Engineer: Which surface of the target does this nanobody cover?

Analyst: A mostly helical patch, mixing charged, polar and hydrophobic side chains, on a bacterial transposase IS204/IS1001/IS1096/IS1165 DDE domain-containing protein. The structures, and whether a mutation strengthens, weakens or preserves binding, are computed rather than measured.

Engineer: The target sequence, possibly a single domain, is: MNASYASLIKECFPHAKLVVDRFHIVKHLIRSFEDIRLRVMKSFDRNDPIQAKHYRQVKALSRLLITRQDMLVYDKWTKWRNFGWAYLTESEVVERLLSTSDELRIAYAYY

The starting nanobody is: DVQLVESGGGLVQPGGSLRLSCAASESIISLYPLAWYRQGPGEQRELVAVIRTRGGTNYADSVKGRFTISRDNAKNMVYLLMSNLRPEDTAVYYCNRGSFEPWGQGTQVTVSS

Here is the predicted structure of the unmutated complex.
């Protein structure tokens, strides 16, 4: 486990101690991100028009959500069909996806 | 949900420095990438700098080497340290979570002799 994960645990879990057991917890969280994305995606009520849109967005853009934050493009605007053809950067698209679920946002921050 | 308030702008001479502050309304800003944008007179809003949850940063080419973005998660603050300011840095500066509406009021930076 590299030092960047230990730093993230300390920052996001300020009352948690930096020990070997937390190291294993971080590895579990990273491995389970796709499982969390799938669970969140399936939790949307597709009979509700707003949640049906969230479902489609999280499903269609799953590869972007899996992309690490430091690989996201922050200074190139392109059109995105899933957001009404708005001109957005990849980072802005990810932010909109994460705004659909607090669980997804928390999981992504540790990924 | 998270509200971001910009401050620290002002009038400064070319070559001067300013530090902009972005105060967040919630204690969990460590979960968000945060960015500074700016909009000059008659110009489109442009990205200036971004800081990610894991600490990685990116800068617009026009400000590389002069501006530094940083964050203090314990204080729910993001900063933009601007050095060696130029007249073309004159703009309203905005803090945002990736061009997410609504935008704040911004803070005016004016670089003039």
């Amino acid at each position: 486990m590299n030092a960047s994960y230990a730093s993230l645990i300390k920052e996001c879990f300020p009352h948690a101690k930096l020990v070997v057991d937390r190291f294993h917890i971080v590895k579990h969280l990273i491995r389970s991100f796709e499982d969390i994305r799938l669970r969140v995606m399936k939790s949307f009520d597709r009979n509700d028009p707003i949640q049906a849109k969230h479902y489609r967005q999280v499903k269609a853009l799953s590869r972007l959500l899996i992309t690490r934050q430091d690989m996201l493009v922050y200074d190139k605007w392109t059109k995105w069909r899933n957001f009404g053809w708005a001109y957005l950067t990849e980072s802005e698209v990810v932010e909109r996806l994460l705004s659909t679920s607090d669980e997804l946002r928390i999981a992504y921050a540790y990924y | 949900d998270v509200q971001l308030v910009e401050s620290g702008g002002g009038l400064v001479q070319p070559g001067g420095s300013l530090r902009l502050s972005c105060a967040a309304s919630e204690s969990i800003i460590s979960l968000y990438p945060l960015a500074w944008y700016r909009q000059g007179p008659g110009e489109q809003r442009e990205l200036v700098a971004v800081i990610r949850t894991r600490g990685g940063t990116n800068y617009a080419d026009s400000v590389k080497g002069r501006f530094t973005i940083s964050r203090d998660n314990a204080k729910n603050m993001v900063y933009l340290l601007m050095s060696n300011l130029r007249p073309e840095d004159t703009a309203v500066y905005y803090c945002n979570r990736g061009s997410f509406e609504p935008w704040g009021q911004g803070t005016q930076v004016t670089v003039s002799s």

Numbering runs sequentially along each chain, without an antibody scheme. What does G98R do in the binder's CDR3?

Analyst: It is predicted to impair binding. Flexible glycine becomes a long, positive residue, but neither version has a reliable placement on the target, so contacts cannot explain the result.

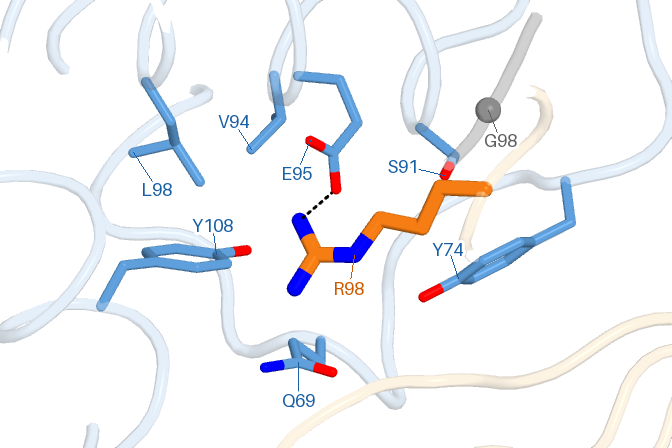
G98R near target Y74, S91 and E95, with the old side chain gray, the new one orange and target residues blue. Only one of the repeated predictions is pictured each time, with dashes for its possible hydrogen bonds; some don't hold up in repeat predictions, and the text doesn't count them.

Engineer: And R97M, next door?

Analyst: That is a poorer predicted binder than the start. Methionine keeps much of arginine's length without its charge. The binding geometry remains uncertain.

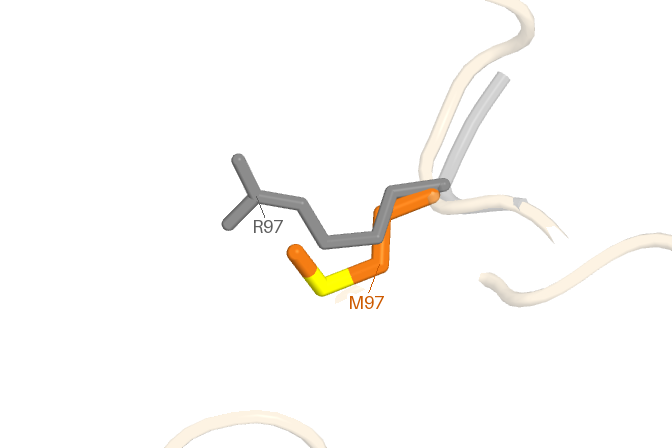
R97M, with the old binder laid onto the new pose and no target residue close enough to draw.

Engineer: What about R97V?

Analyst: It is also predicted to bind worse. Valine is short, branched and nonpolar, and there is no dependable pose to show what it meets.

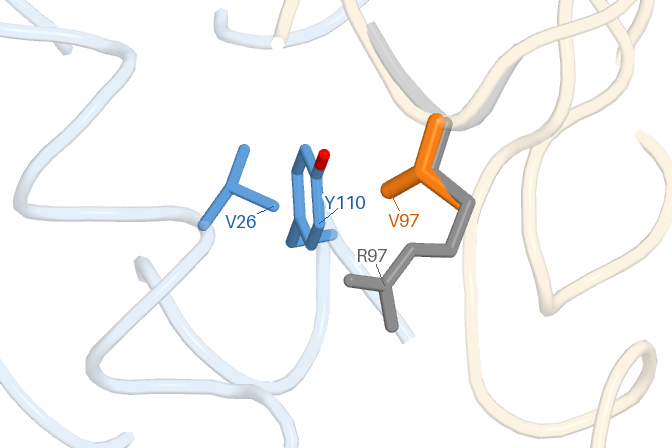
R97V near target V26 and Y110, with the old binder overlaid on the new pose.

Engineer: How does L31W fare in CDR1?

Analyst: It is expected to be a weaker binder than the start. Tryptophan is much bulkier than leucine, though the placement is too uncertain to blame crowding.

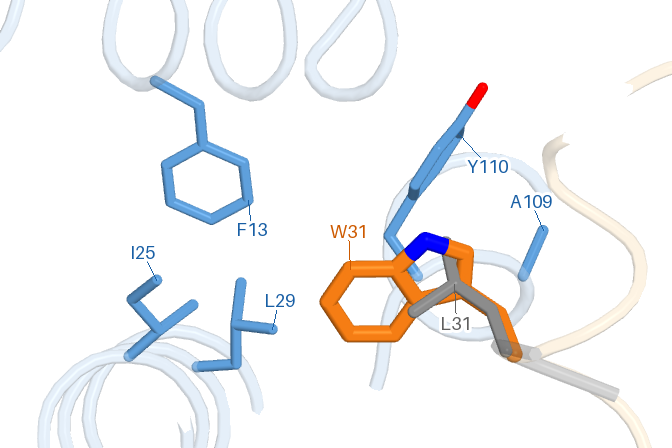
L31W near target F13, I25 and L29, with the old binder overlaid on the new pose.

Engineer: And T53H in CDR2?

Analyst: This mutation is predicted to impair binding. A small hydroxyl-bearing side chain gives way to an imidazole ring, with no trustworthy contacts for either.

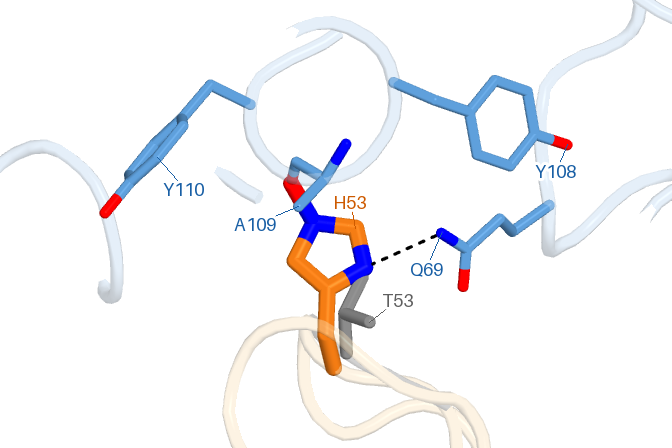
T53H near target Q69, Y108, A109 and Y110.

Engineer: What happens with F100R in CDR3?

Analyst: Predicted binding is about the same, despite trading an aromatic ring for a positive charge. The pose is still unsettled, and the mutation is not kept.

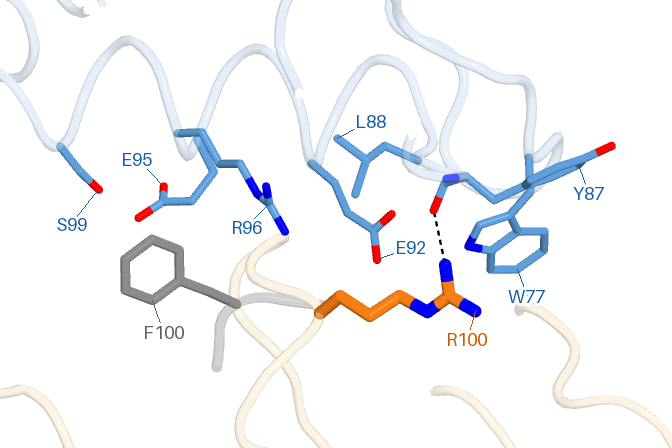
F100R near target E92, E95, R96 and S99.

Engineer: What does R97Y do?

Analyst: It gives a poorer predicted binder than the start. Tyrosine can hydrogen-bond but lacks arginine's charge, and its partners cannot be assigned.

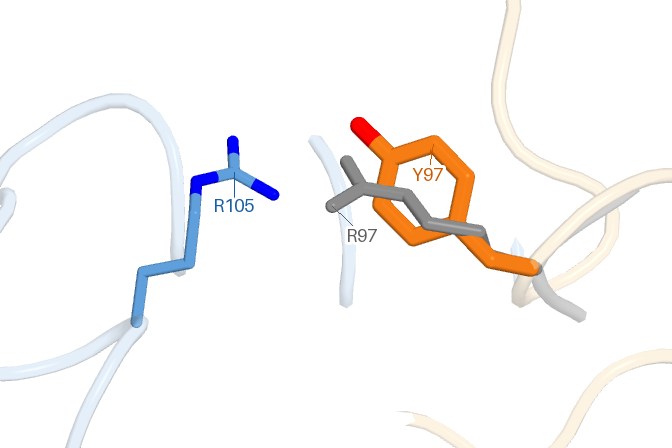
R97Y near target R105, with the old binder overlaid on the new pose.

Engineer: And T53K?

Analyst: It is predicted to bind worse. Lysine and histidine are both larger than threonine, so size may matter here, although no reliable structure supports that inference.

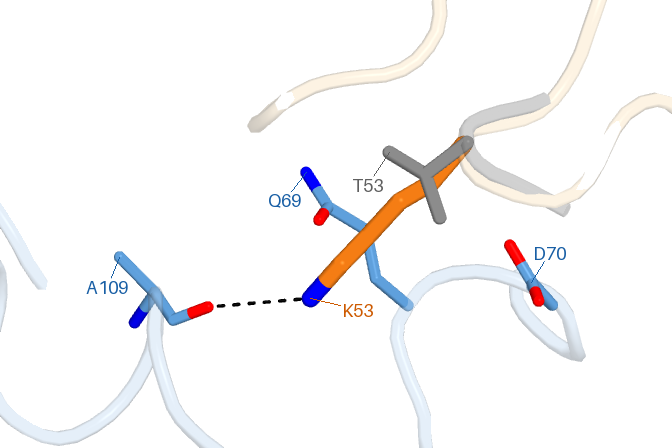
T53K near target Q69, D70 and A109, with the old binder overlaid on the new pose.

Engineer: How about G98K?

Analyst: A weaker binder is expected. Together with G98R, this hints that a long, positive side chain is unwelcome here, though the contacts are unresolved.

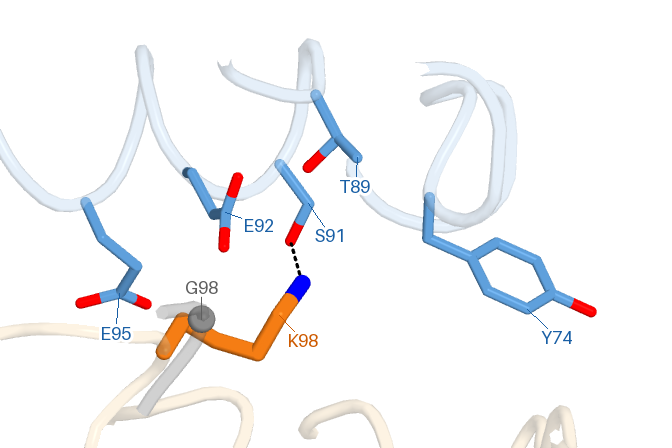
G98K near target S91, E92 and E95.

Engineer: What comes of Y32R in CDR1?

Analyst: It is predicted to impair binding. A flat ring becomes a flexible, charged chain, and neither design docks convincingly enough to say more.

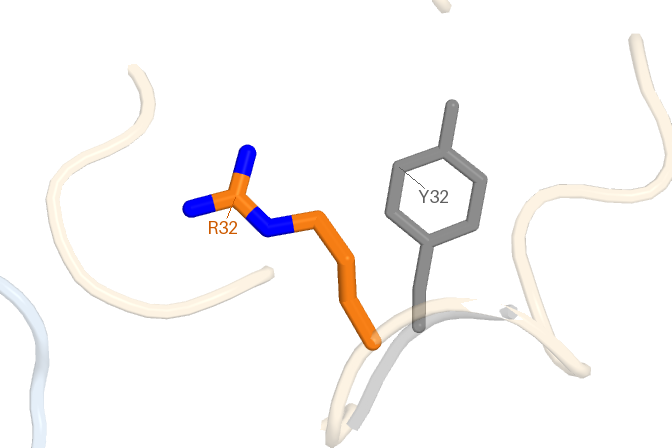
Y32R, with the old binder laid onto the new pose and no target residue within drawing range.

Engineer: And R97G?

Analyst: That design is predicted to bind worse, again without a settled pose. Methionine, valine, tyrosine and glycine differ widely in shape, so their shared loss of positive charge is a plausible cause.

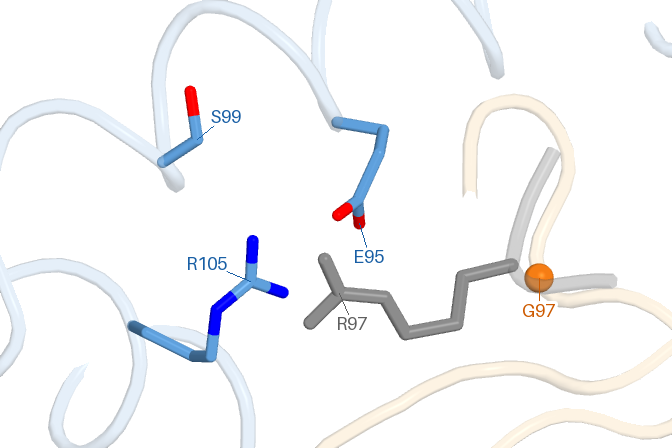
R97G near target E95, S99 and R105.

Engineer: What about Y32W?

Analyst: It is a poorer predicted binder, so the start remains the best design so far. Tryptophan stays aromatic but adds bulk and lacks the hydroxyl. The uncertain pose cannot separate those effects.

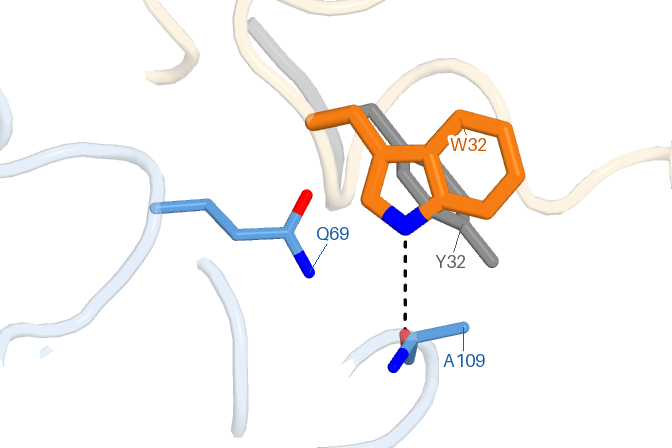
Y32W near target Q69 and A109, with the old binder overlaid on the new pose.

Engineer: How does the trial of S30F in CDR1 turn out?

Analyst: It is predicted to improve binding. The serine version has no reliable placement, whereas the phenylalanine rests against target I9. A nonpolar ring meeting a nonpolar side chain may help the binder settle. S30F becomes the best design so far.

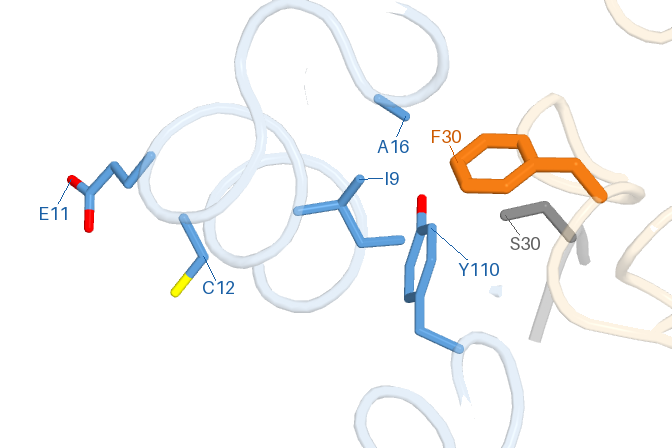
S30F near target I9, C12 and Y110.

Engineer: On that background, what does G98M do?

Analyst: It is predicted to bind far better. Glycine's backbone hydrogen-bonds to target T89 and S91. Methionine instead lies against target E92 and E95, while its backbone bonds to target R96. Its flexible, uncharged chain may suit the carbon stems of those glutamates. Arginine and lysine are long too, but charged, and their trials lack S30F.

The pose also shifts. Binder P33 gains contact with target Q69 and E95, and binder N58 with target Y74. Binder L47 leaves target D75, binder V50 leaves target Y74, and binder T53 loses its hydrogen bond to the backbone of target A109. The gain may therefore reflect the wider rearrangement. S30F/G98M is carried forward.

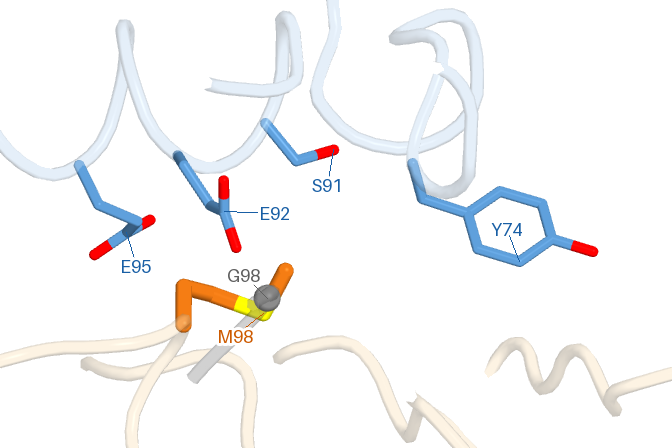
G98M near target Y74, S91, E92 and E95.

Engineer: What about R52N in CDR2?

Analyst: It is expected to be a weaker binder than S30F/G98M. Arginine lies against target Q69 and D70, while asparagine keeps the Q69 contact and hydrogen-bonds to D70. Binder V50 regains target Y74, and binder T53 touches target A109 and bonds to its backbone. However, binder P33 loses target Q69, and binder F100 loses target S99. Arginine's reach and charge beside an aspartate may be worth more than the new hydrogen bonds, and it stays.

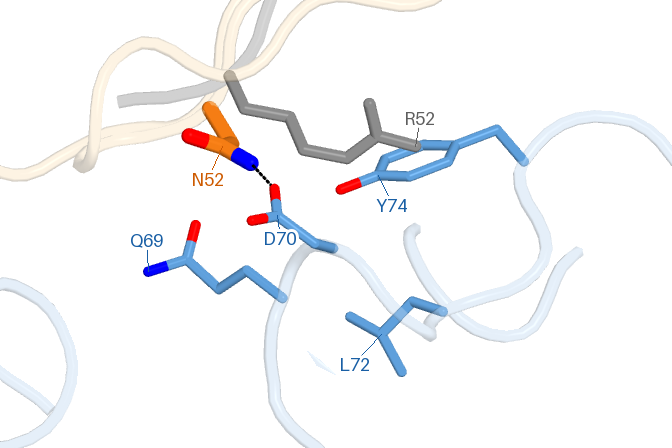
R52N near target Q69, D70, L72 and Y74.

Engineer: And P33T in CDR1?

Analyst: That is a better predicted binder. Proline sits against target Q69 and E95, whereas threonine only grazes Q69, so its own contacts do not explain the gain. Elsewhere, binder R97 now meets target E95 and forms a salt bridge with it, and binder M98 reaches target S91, although binder S99 loses a hydrogen bond to target E92. Replacing the rigid proline may give the arginine access to that glutamate. S30F/P33T/G98M is now the best design so far.

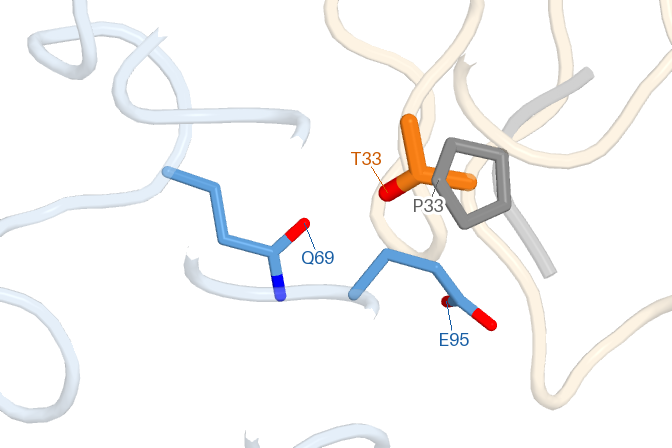
P33T near target Q69 and E95.

Engineer: What does M98Q do from there?

Analyst: It is predicted to impair binding, so methionine stays. Glutamine keeps the contacts with target S91 and E92 and the backbone bond to target R96. It adds hydrogen bonds to the side chain and backbone of S91, but loses methionine's packing against target E95. Binder S99 also trades packing against target E92 for a hydrogen bond. A polar amide must shed water to enter an interface, and its new bonds may not repay that cost and the lost packing.

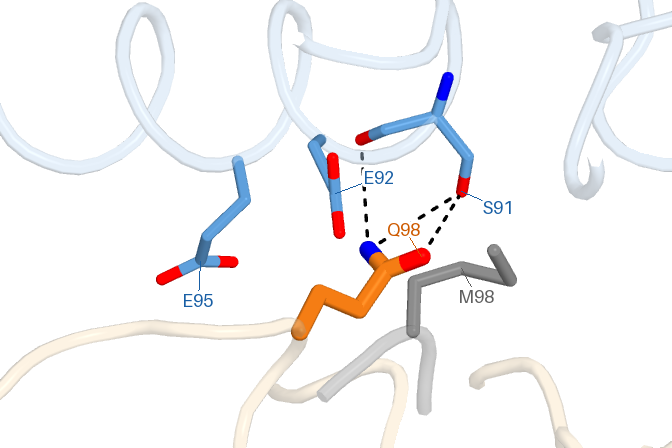
M98Q near target S91, E92 and E95.

Engineer: Which design is best overall?

Analyst: S30F/P33T/G98M, which is predicted to bind far better than the start and has a confidently modelled interface. Its sequence is: DVQLVESGGGLVQPGGSLRLSCAASESIIFLYTLAWYRQGPGEQRELVAVIRTRGGTNYADSVKGRFTISRDNAKNMVYLLMSNLRPEDTAVYYCNRMSFEPWGQGTQVTVSS

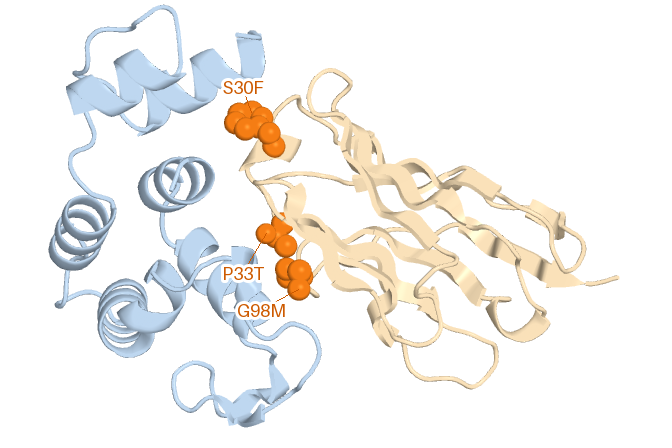
The final complex, with the target pale blue, the binder pale orange and the S30F/P33T/G98M side chains as orange spheres.

Engineer: So what does this target want from a binder?

Analyst: The predictions favor a CDR3 fitted against the helical surface around target E92 and E95. Binder position 98 suits a flexible, nonpolar methionine, and position 97 an arginine that pairs with target E95, despite the like charge of target R105 nearby. The backbones of binder M98 and S99 bond to target R96. Binder F100 covers target E95, R96 and S99, though arginine there makes little difference in the starting design.

In CDR2, they favor the long R52 against target Q69 and D70, and the small, polar T53 bonding to Q69. Binder R54 bonds to the backbone of target Y111, while binder N58 and framework L47 meet target Y74.

In CDR1, L31 touches target R105 and I106, and the binder's Y32 also rests on R105. Threonine is favored over proline at binder position 33, and phenylalanine over serine at 30, although the contact with target I9 is absent from the final interface.

The predictions argue against replacing binder R97, shortening R52 to asparagine, putting a positive charge or glutamine at 98, enlarging 31 or 53, or swapping Y32 for arginine or tryptophan. They also caution against giving up packing just to add hydrogen bonds.